# Substitutions in a minibinder against a metal-sulfur cluster assembly factor

The target was a metal-sulfur cluster assembly factor from Actinomycetota.

Target sequence: MSDEQNSAPEAASQNQSAPTPDPAPAPPESHSEKATEEDVYEALEEVIDPELGLDFVSLGLVYDVVIENEEVFVTFTLTTPACPIGPQVSEQMREFVGDLPGVSAVHPKMVFDPAWTPEMMTDDAKFALGF

Starting binder sequence: SRERERARLRERARILRFYGYGLLLRLYAVKGDPSDEDLAALLREWIAYARANGYTEEEIARSSRKFVRRMAQYREIYAARRAQ

Predicted complex (target, then binder):
Amino acid sequence: MSDEQNSAPEAASQNQSAPTPDPAPAPPESHSEKATEEDVYEALEEVIDPELGLDFVSLGLVYDVVIENEEVFVTFTLTTPACPIGPQVSEQMREFVGDLPGVSAVHPKMVFDPAWTPEMMTDDAKFALGF
Amino acid sequence: SRERERARLRERARILRFYGYGLLLRLYAVKGDPSDEDLAALLREWIAYARANGYTEEEIARSSRKFVRRMAQYREIYAARRAQ
């Protein structure tokens, strides 16, 4: 007993495969040693596209996050298929998401369908880039 | 509800951070390799913006940690570009 029960982060484990219509992204925060989808998206905000200077979440490059059995599956894309940063991005995702409590493995999956378009960016990202 | 309030607080924090990210992107577009003083002045401007727009000191402190981390990431990114 002793070991892990303490002060971990949390959100109820919710699946946000669709765009996020508020009002209730994943709700109840009880103390848990398990990472939530909210925690994963927050960690992914540390992954920066070096061409655009913004994170993959705000750029709309993260298509899906699924947590199963303490393993995290991240489906993501690049702004163009010719962009060479895929392996670097995958490694950064493993680093930042893998540092979350209770995460035993991270599985980034790069896809190119659907193709990314600038309309997938959040309004905040568009404003930051001058759109 | 508690969930709605938390979502609102997250949205406020996001708006504040992305205002700062825009300042950073523009600074690097103009200077290419901004000095430590340039970055300090930008941070002060960002804090002043937050205060002027009603962000609490707690909100500013929390967002500042993420913002400073992003500033460090930009320095690495742009240094790597120059080394190409």

All structures and changes in binding described here came from prediction, not measurement.

## E to A at position 58

Alanine at binder position 58 left predicted affinity about the same. The original glutamate, in helix 3, had no stable contact with the target, which may explain why its charge mattered little. The variant could not be placed reliably on the target, and the starting design remained the baseline.

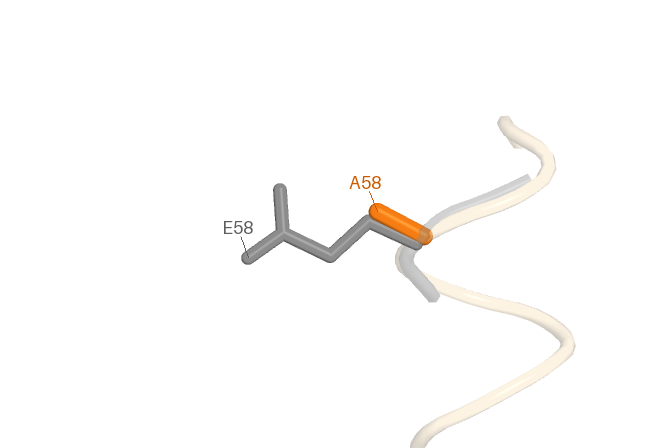
E to A at position 58, overlaid on the earlier pose, with the old side chain gray and the new one orange; target residues, blue in other close-ups, are too distant to appear. Only one of the repeated predictions is pictured each time, with dashes for its possible hydrogen bonds; the text follows the consensus of the predictions, so the two can differ.

## R to M at position 70

Methionine at this helix 3 position brought a large predicted gain in affinity. R70 had formed a salt bridge with target D55, packed against I48 and hydrogen-bonded to the backbone of E45, whereas M70 made no lasting contact.

The binder, however, shifted. Its R17 gained packing against target E45 and a salt bridge with D55, and its F18 reached target A128, while its L25 lost contact with target L54. Removing the arginine may have let helix 1 settle into a better position. This variant became the baseline.

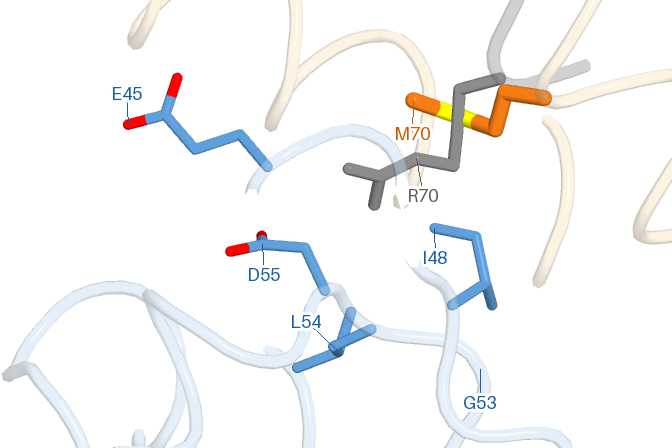
R to M at position 70, with target E45, I48, G53, L54 and D55.

## R to Y at position 17, R to N at position 62 and R to L at position 81

Predicted affinity was much lower with these three arginines replaced. In the baseline, binder R17 had paired with target E45 and D55, R62 had paired with target E42, and R81 had hydrogen-bonded to the backbone of target P50. No reliable pose emerged, but removing three positive charges opposite an acidic surface was a plausible cause. The baseline was kept.

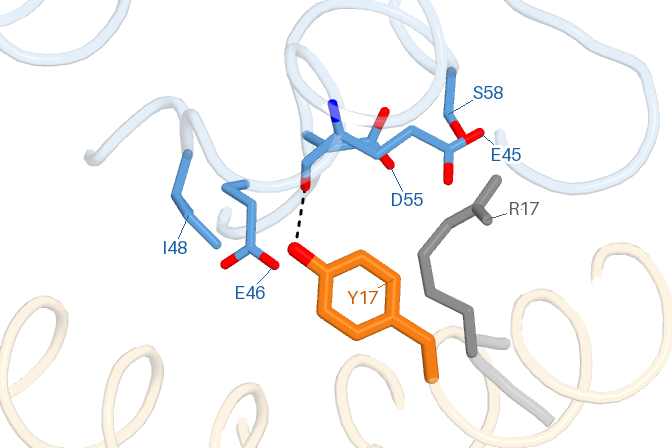
R to Y at position 17, with target E45, E46, I48, D55 and S58.

## R to K at position 17, K to E at position 66 and R to K at position 81

Together, these substitutions were expected to reduce affinity sharply. The lysines preserved the charges of binder R17 and R81, though not arginine's broad hydrogen-bonding group. Glutamate at 66 put a negative charge where lysine had paired with target E42. Repulsion may have contributed, but the pose was too uncertain to show it, and the variant was set aside.

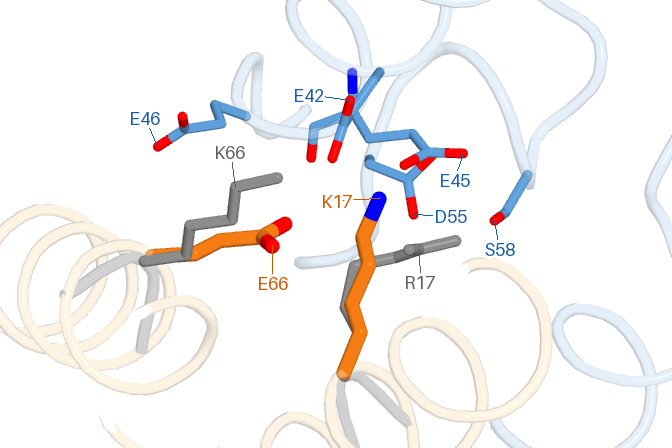
R to K at position 17 and K to E at position 66, overlaid on the earlier pose, with target E42, E45, E46 and D55.

## R to K at position 62, Y to E at position 78 and R to K at position 81

These helix 3 substitutions gave a predicted loss of affinity. Binder K62 only grazed target E42, where arginine had formed a salt bridge, while K81 kept the hydrogen bond to the backbone of target P50. Neither residue at 78 held a contact. The weakened pairing or the added negative charge could have been responsible, and the baseline stood.

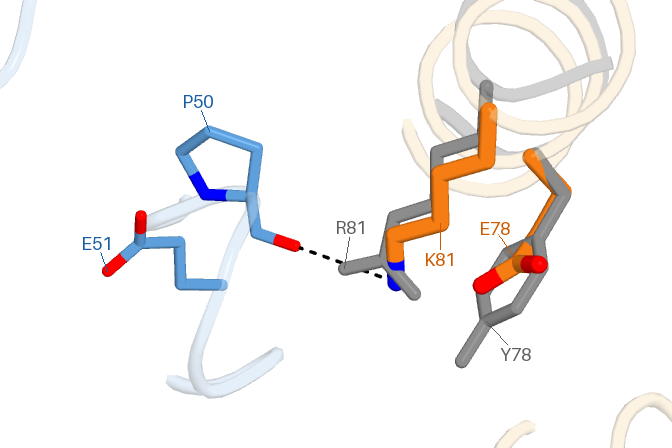
R to K at position 81 and Y to E at position 78, with target P50 and E51.

## A to E at position 52 and R to Y at position 62

A large predicted loss followed from this pair. Binder Y62 hydrogen-bonded to target E42 in place of the salt bridge, and binder K66 gained a salt bridge with target E46. Position 52, in helix 2, had no stable contact before or after. Both substitutions made the binder less positive, but the contacts alone did not explain so large a loss. Neither was kept.

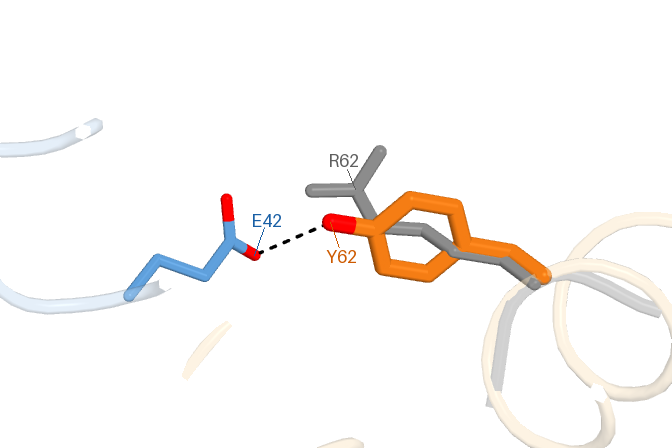
R to Y at position 62, with the old binder overlaid on the new pose beside target E42.

## F to D at position 18 and I to V at position 77

With aspartate at 18 and valine at 77, predicted affinity fell steeply. F18, in binder helix 1, had packed against target S58, D124, A125 and A128, and I77, in helix 3, against target P50. The variant had no dependable pose and was dropped. Aspartate probably sacrificed the ring's packing while bringing a like charge toward target D124, though the shorter valine may also have mattered.

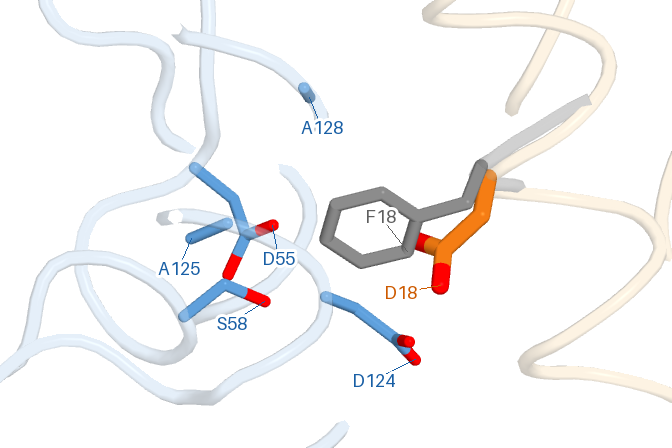
F to D at position 18, overlaid on the earlier pose, with target S58, D124, A125 and A128.

## R to E at position 10 and F to Y at position 18

These two helix 1 substitutions were expected to reduce affinity greatly. The first reversed the charge of a residue that had paired with target E38. The second added a hydroxyl to a packed ring, which can be costly without room or a hydrogen-bond partner. The pose was uncertain and the two effects could not be separated. The baseline was unchanged.

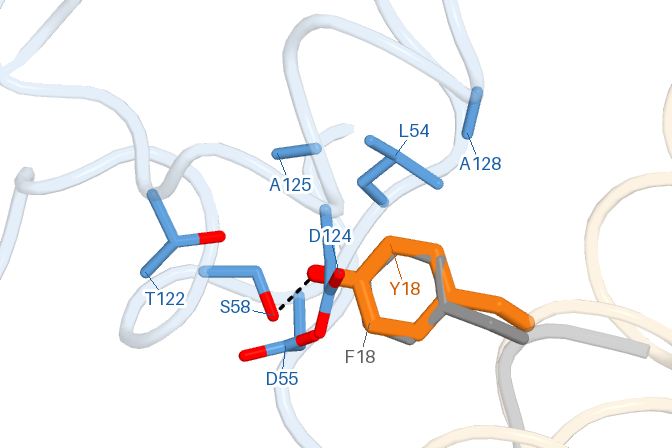
F to Y at position 18, with target L54, S58, D124, A125 and A128.

## R to Y at position 17 and L to I at position 25

Predicted affinity was far lower for this combination. Binder Y17 packed against and hydrogen-bonded to target D55, but could not replace arginine's salt bridges with target E45 and D55. Position 25 made no steady contact with either side chain.

Nearby, binder F18 lost target S58, and binder Y21 lost target I48 and its bond to the D55 backbone. New contacts from binder Y21, K66 and R69 to target A128, E45 and F96, respectively, apparently did not compensate. The result suggested that the charge at 17 was useful, and the variant was discarded.

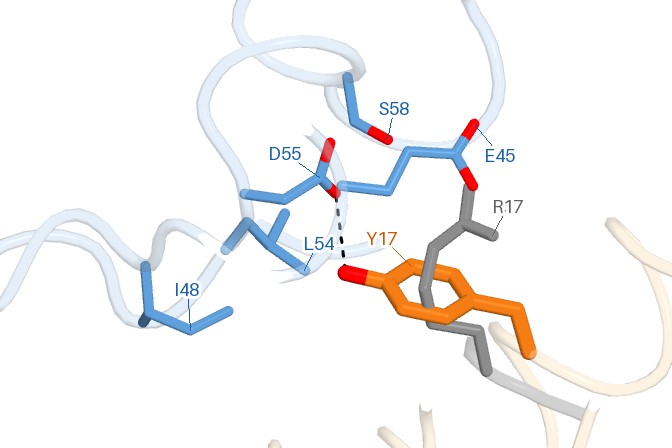
R to Y at position 17, with target E45, I48, L54, D55 and S58.

## L to M at position 25 and G to D at position 32

Methionine at 25 with aspartate at 32 was expected to enhance affinity. M25, in binder helix 1, packed against target L54, restoring a contact that leucine had lost when the pose shifted. Its longer, flexible side chain may have spanned the gap better. Loop position 32 had no stable contact before or after, although an indirect contribution could not be excluded. Both substitutions entered the baseline.

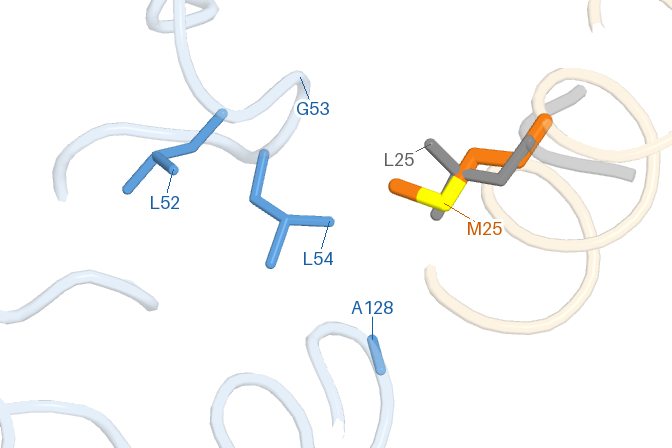
L to M at position 25, with target L52, G53, L54 and A128.

## F to M at position 18 and M to P at position 25

This pair produced a large predicted loss. It removed both the aromatic ring at binder position 18 and the methionine that had rested against target L54. Proline also lacks the backbone hydrogen that a regular helix needs, so it may have distorted helix 1. The variant could not be positioned with confidence and was not carried forward.

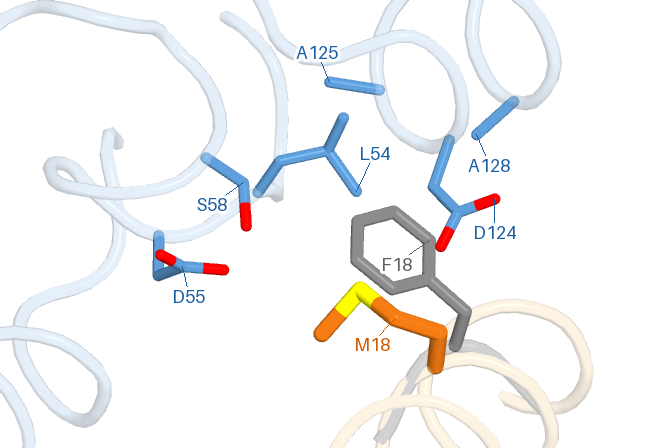
F to M at position 18, overlaid on the earlier pose, with target L54, S58, D124, A125 and A128.

## K to R at position 66

Arginine at 66 made essentially no difference to predicted affinity. The lysine, in helix 3, had formed a salt bridge with target E42, and arginine packed against and paired with both E42 and E46. Meanwhile, binder R6 lost its salt bridge with target E38, perhaps cancelling the local benefit. The baseline retained lysine.

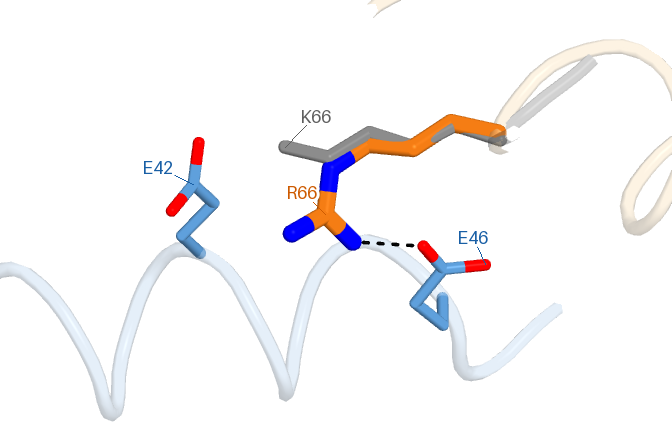
K to R at position 66, with target E42 and E46.

## T to S at position 56, R to K at position 62 and M to Q at position 71

Predicted affinity was higher with these three substitutions. In the current baseline, binder R62 no longer held a stable contact, and K62 formed a salt bridge with target E42. Loop position 56 and helix 3 position 71 had no lasting contacts in either form.

The salt bridge may have helped, but lysine at 62 had scarcely reached E42 in an earlier variant, so any advantage probably depended on the surrounding sequence. All three substitutions passed into the baseline.

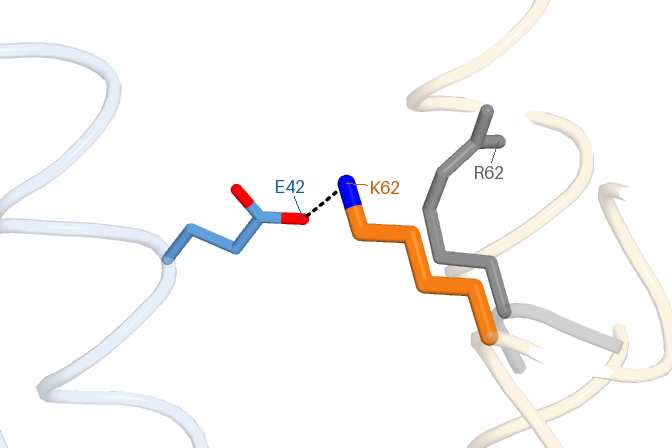
R to K at position 62, with target E42.

## R to K at position 17 and Y to R at position 74

Lysine at 17 with arginine at 74 led to a steep predicted loss. Binder R17 had packed against and paired with target E45. Binder Y74 had lain against target I48 and G53 and hydrogen-bonded to the G53 backbone. A charged side chain may have suited that nonpolar patch poorly, and lysine may have lacked arginine's reach, but there was no trustworthy pose to check. The baseline stayed in place.

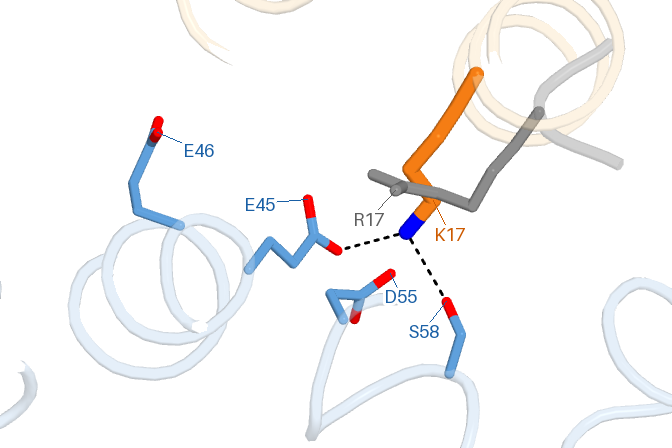
R to K at position 17, with target E45, E46, D55 and S58.

## F to L at position 18 and R to A at position 81

These smaller side chains were expected to reduce affinity substantially. Binder F18 had packed against target L54, S58, D124, A125 and A128, and binder R81 had hydrogen-bonded to the backbone of target P50 and E51. Leucine offers no flat ring, and an alanine side chain cannot donate hydrogen bonds. Either could have mattered, but the pose was unresolved. Neither was adopted.

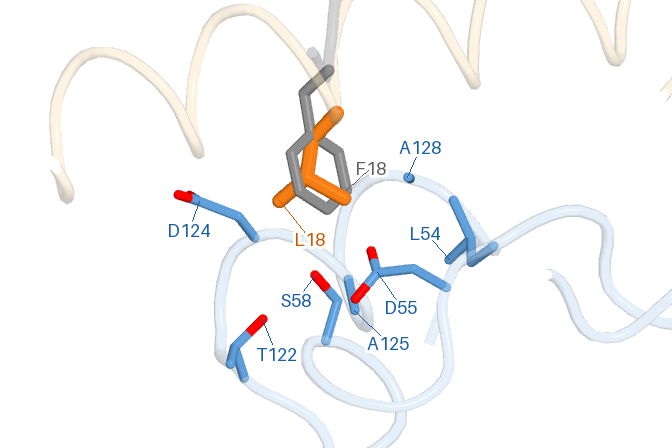
F to L at position 18, with target L54, S58, D124, A125 and A128.

## F to I at position 18

Isoleucine alone at 18 caused a large predicted loss of affinity. It packed only against target D124, giving up the ring's contacts with L54, S58, A125 and A128. Because this variant isolated the position, it was the clearest evidence that hydrophobicity was not enough: the site appeared to need phenylalanine's size and shape. F18 stayed in the baseline.

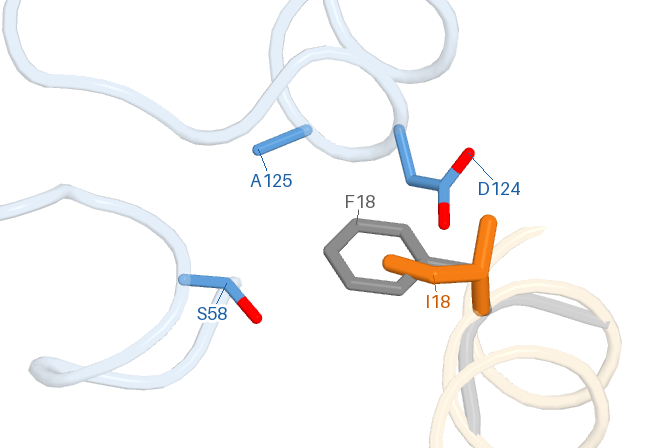
F to I at position 18, with the old binder overlaid on the new pose beside target S58, D124 and A125.

## E to R at position 11, F to M at position 18 and E to D at position 58

Predicted affinity was lower with this set. Binder positions 11 and 58 had no stable contacts before or after, while M18 kept only the packing against target D124. The flexible chain seemed unable to cover the same surface as the ring, although the other substitutions may have affected the size of the loss. The baseline was retained.

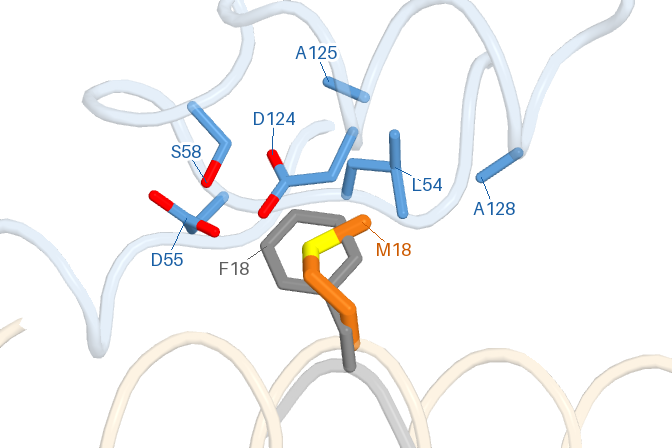
F to M at position 18, with target L54, S58, D124, A125 and A128.

## The final design

The best design carried R to M at position 70, L to M at position 25, G to D at position 32, T to S at position 56, R to K at position 62 and M to Q at position 71. Its predicted affinity was far higher than that of the starting binder, and its interface was modelled with confidence.

Final binder sequence: SRERERARLRERARILRFYGYGLLMRLYAVKDDPSDEDLAALLREWIAYARANGYSEEEIAKSSRKFVRMQAQYREIYAARRAQ

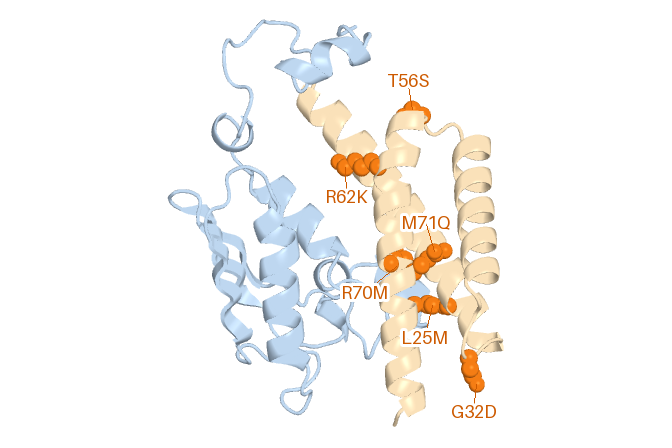
The final complex, with the target pale blue, the binder pale orange and the side chains that differ from the start as orange spheres.

## What the predictions favored

The predictions favored two binder helices presenting a nonpolar center bordered by positive charges. In helix 1, F18 covered target L54, S58, D124, A125 and A128, Y21 packed against target L54 and hydrogen-bonded to D55, and M25 also reached target L54. In helix 3, Y74 and I77 covered the target loop at I48, G53 and P50. Binder Q73 supplied hydrogen bonds to target Q92 and the E46 backbone, and binder R81 to the backbone of target P50 and E51.

Around this center, basic binder residues met the target's acids: R6 and R10 paired with E38, R14 with D124, R17 with E45, K62 and K66 with E42, and R69 with E46. Position 70 was the exception, where methionine was preferred to an arginine despite the latter's salt bridge.

The predictions argued most directly against replacing F18. Every variant that replaced R17, reversed the charge at 10 or 66, or put proline in helix 1 also had much lower predicted affinity, although those substitutions always came with others. Extra contacts at a single position were no guarantee of a predicted gain when the rest of the interface changed with them.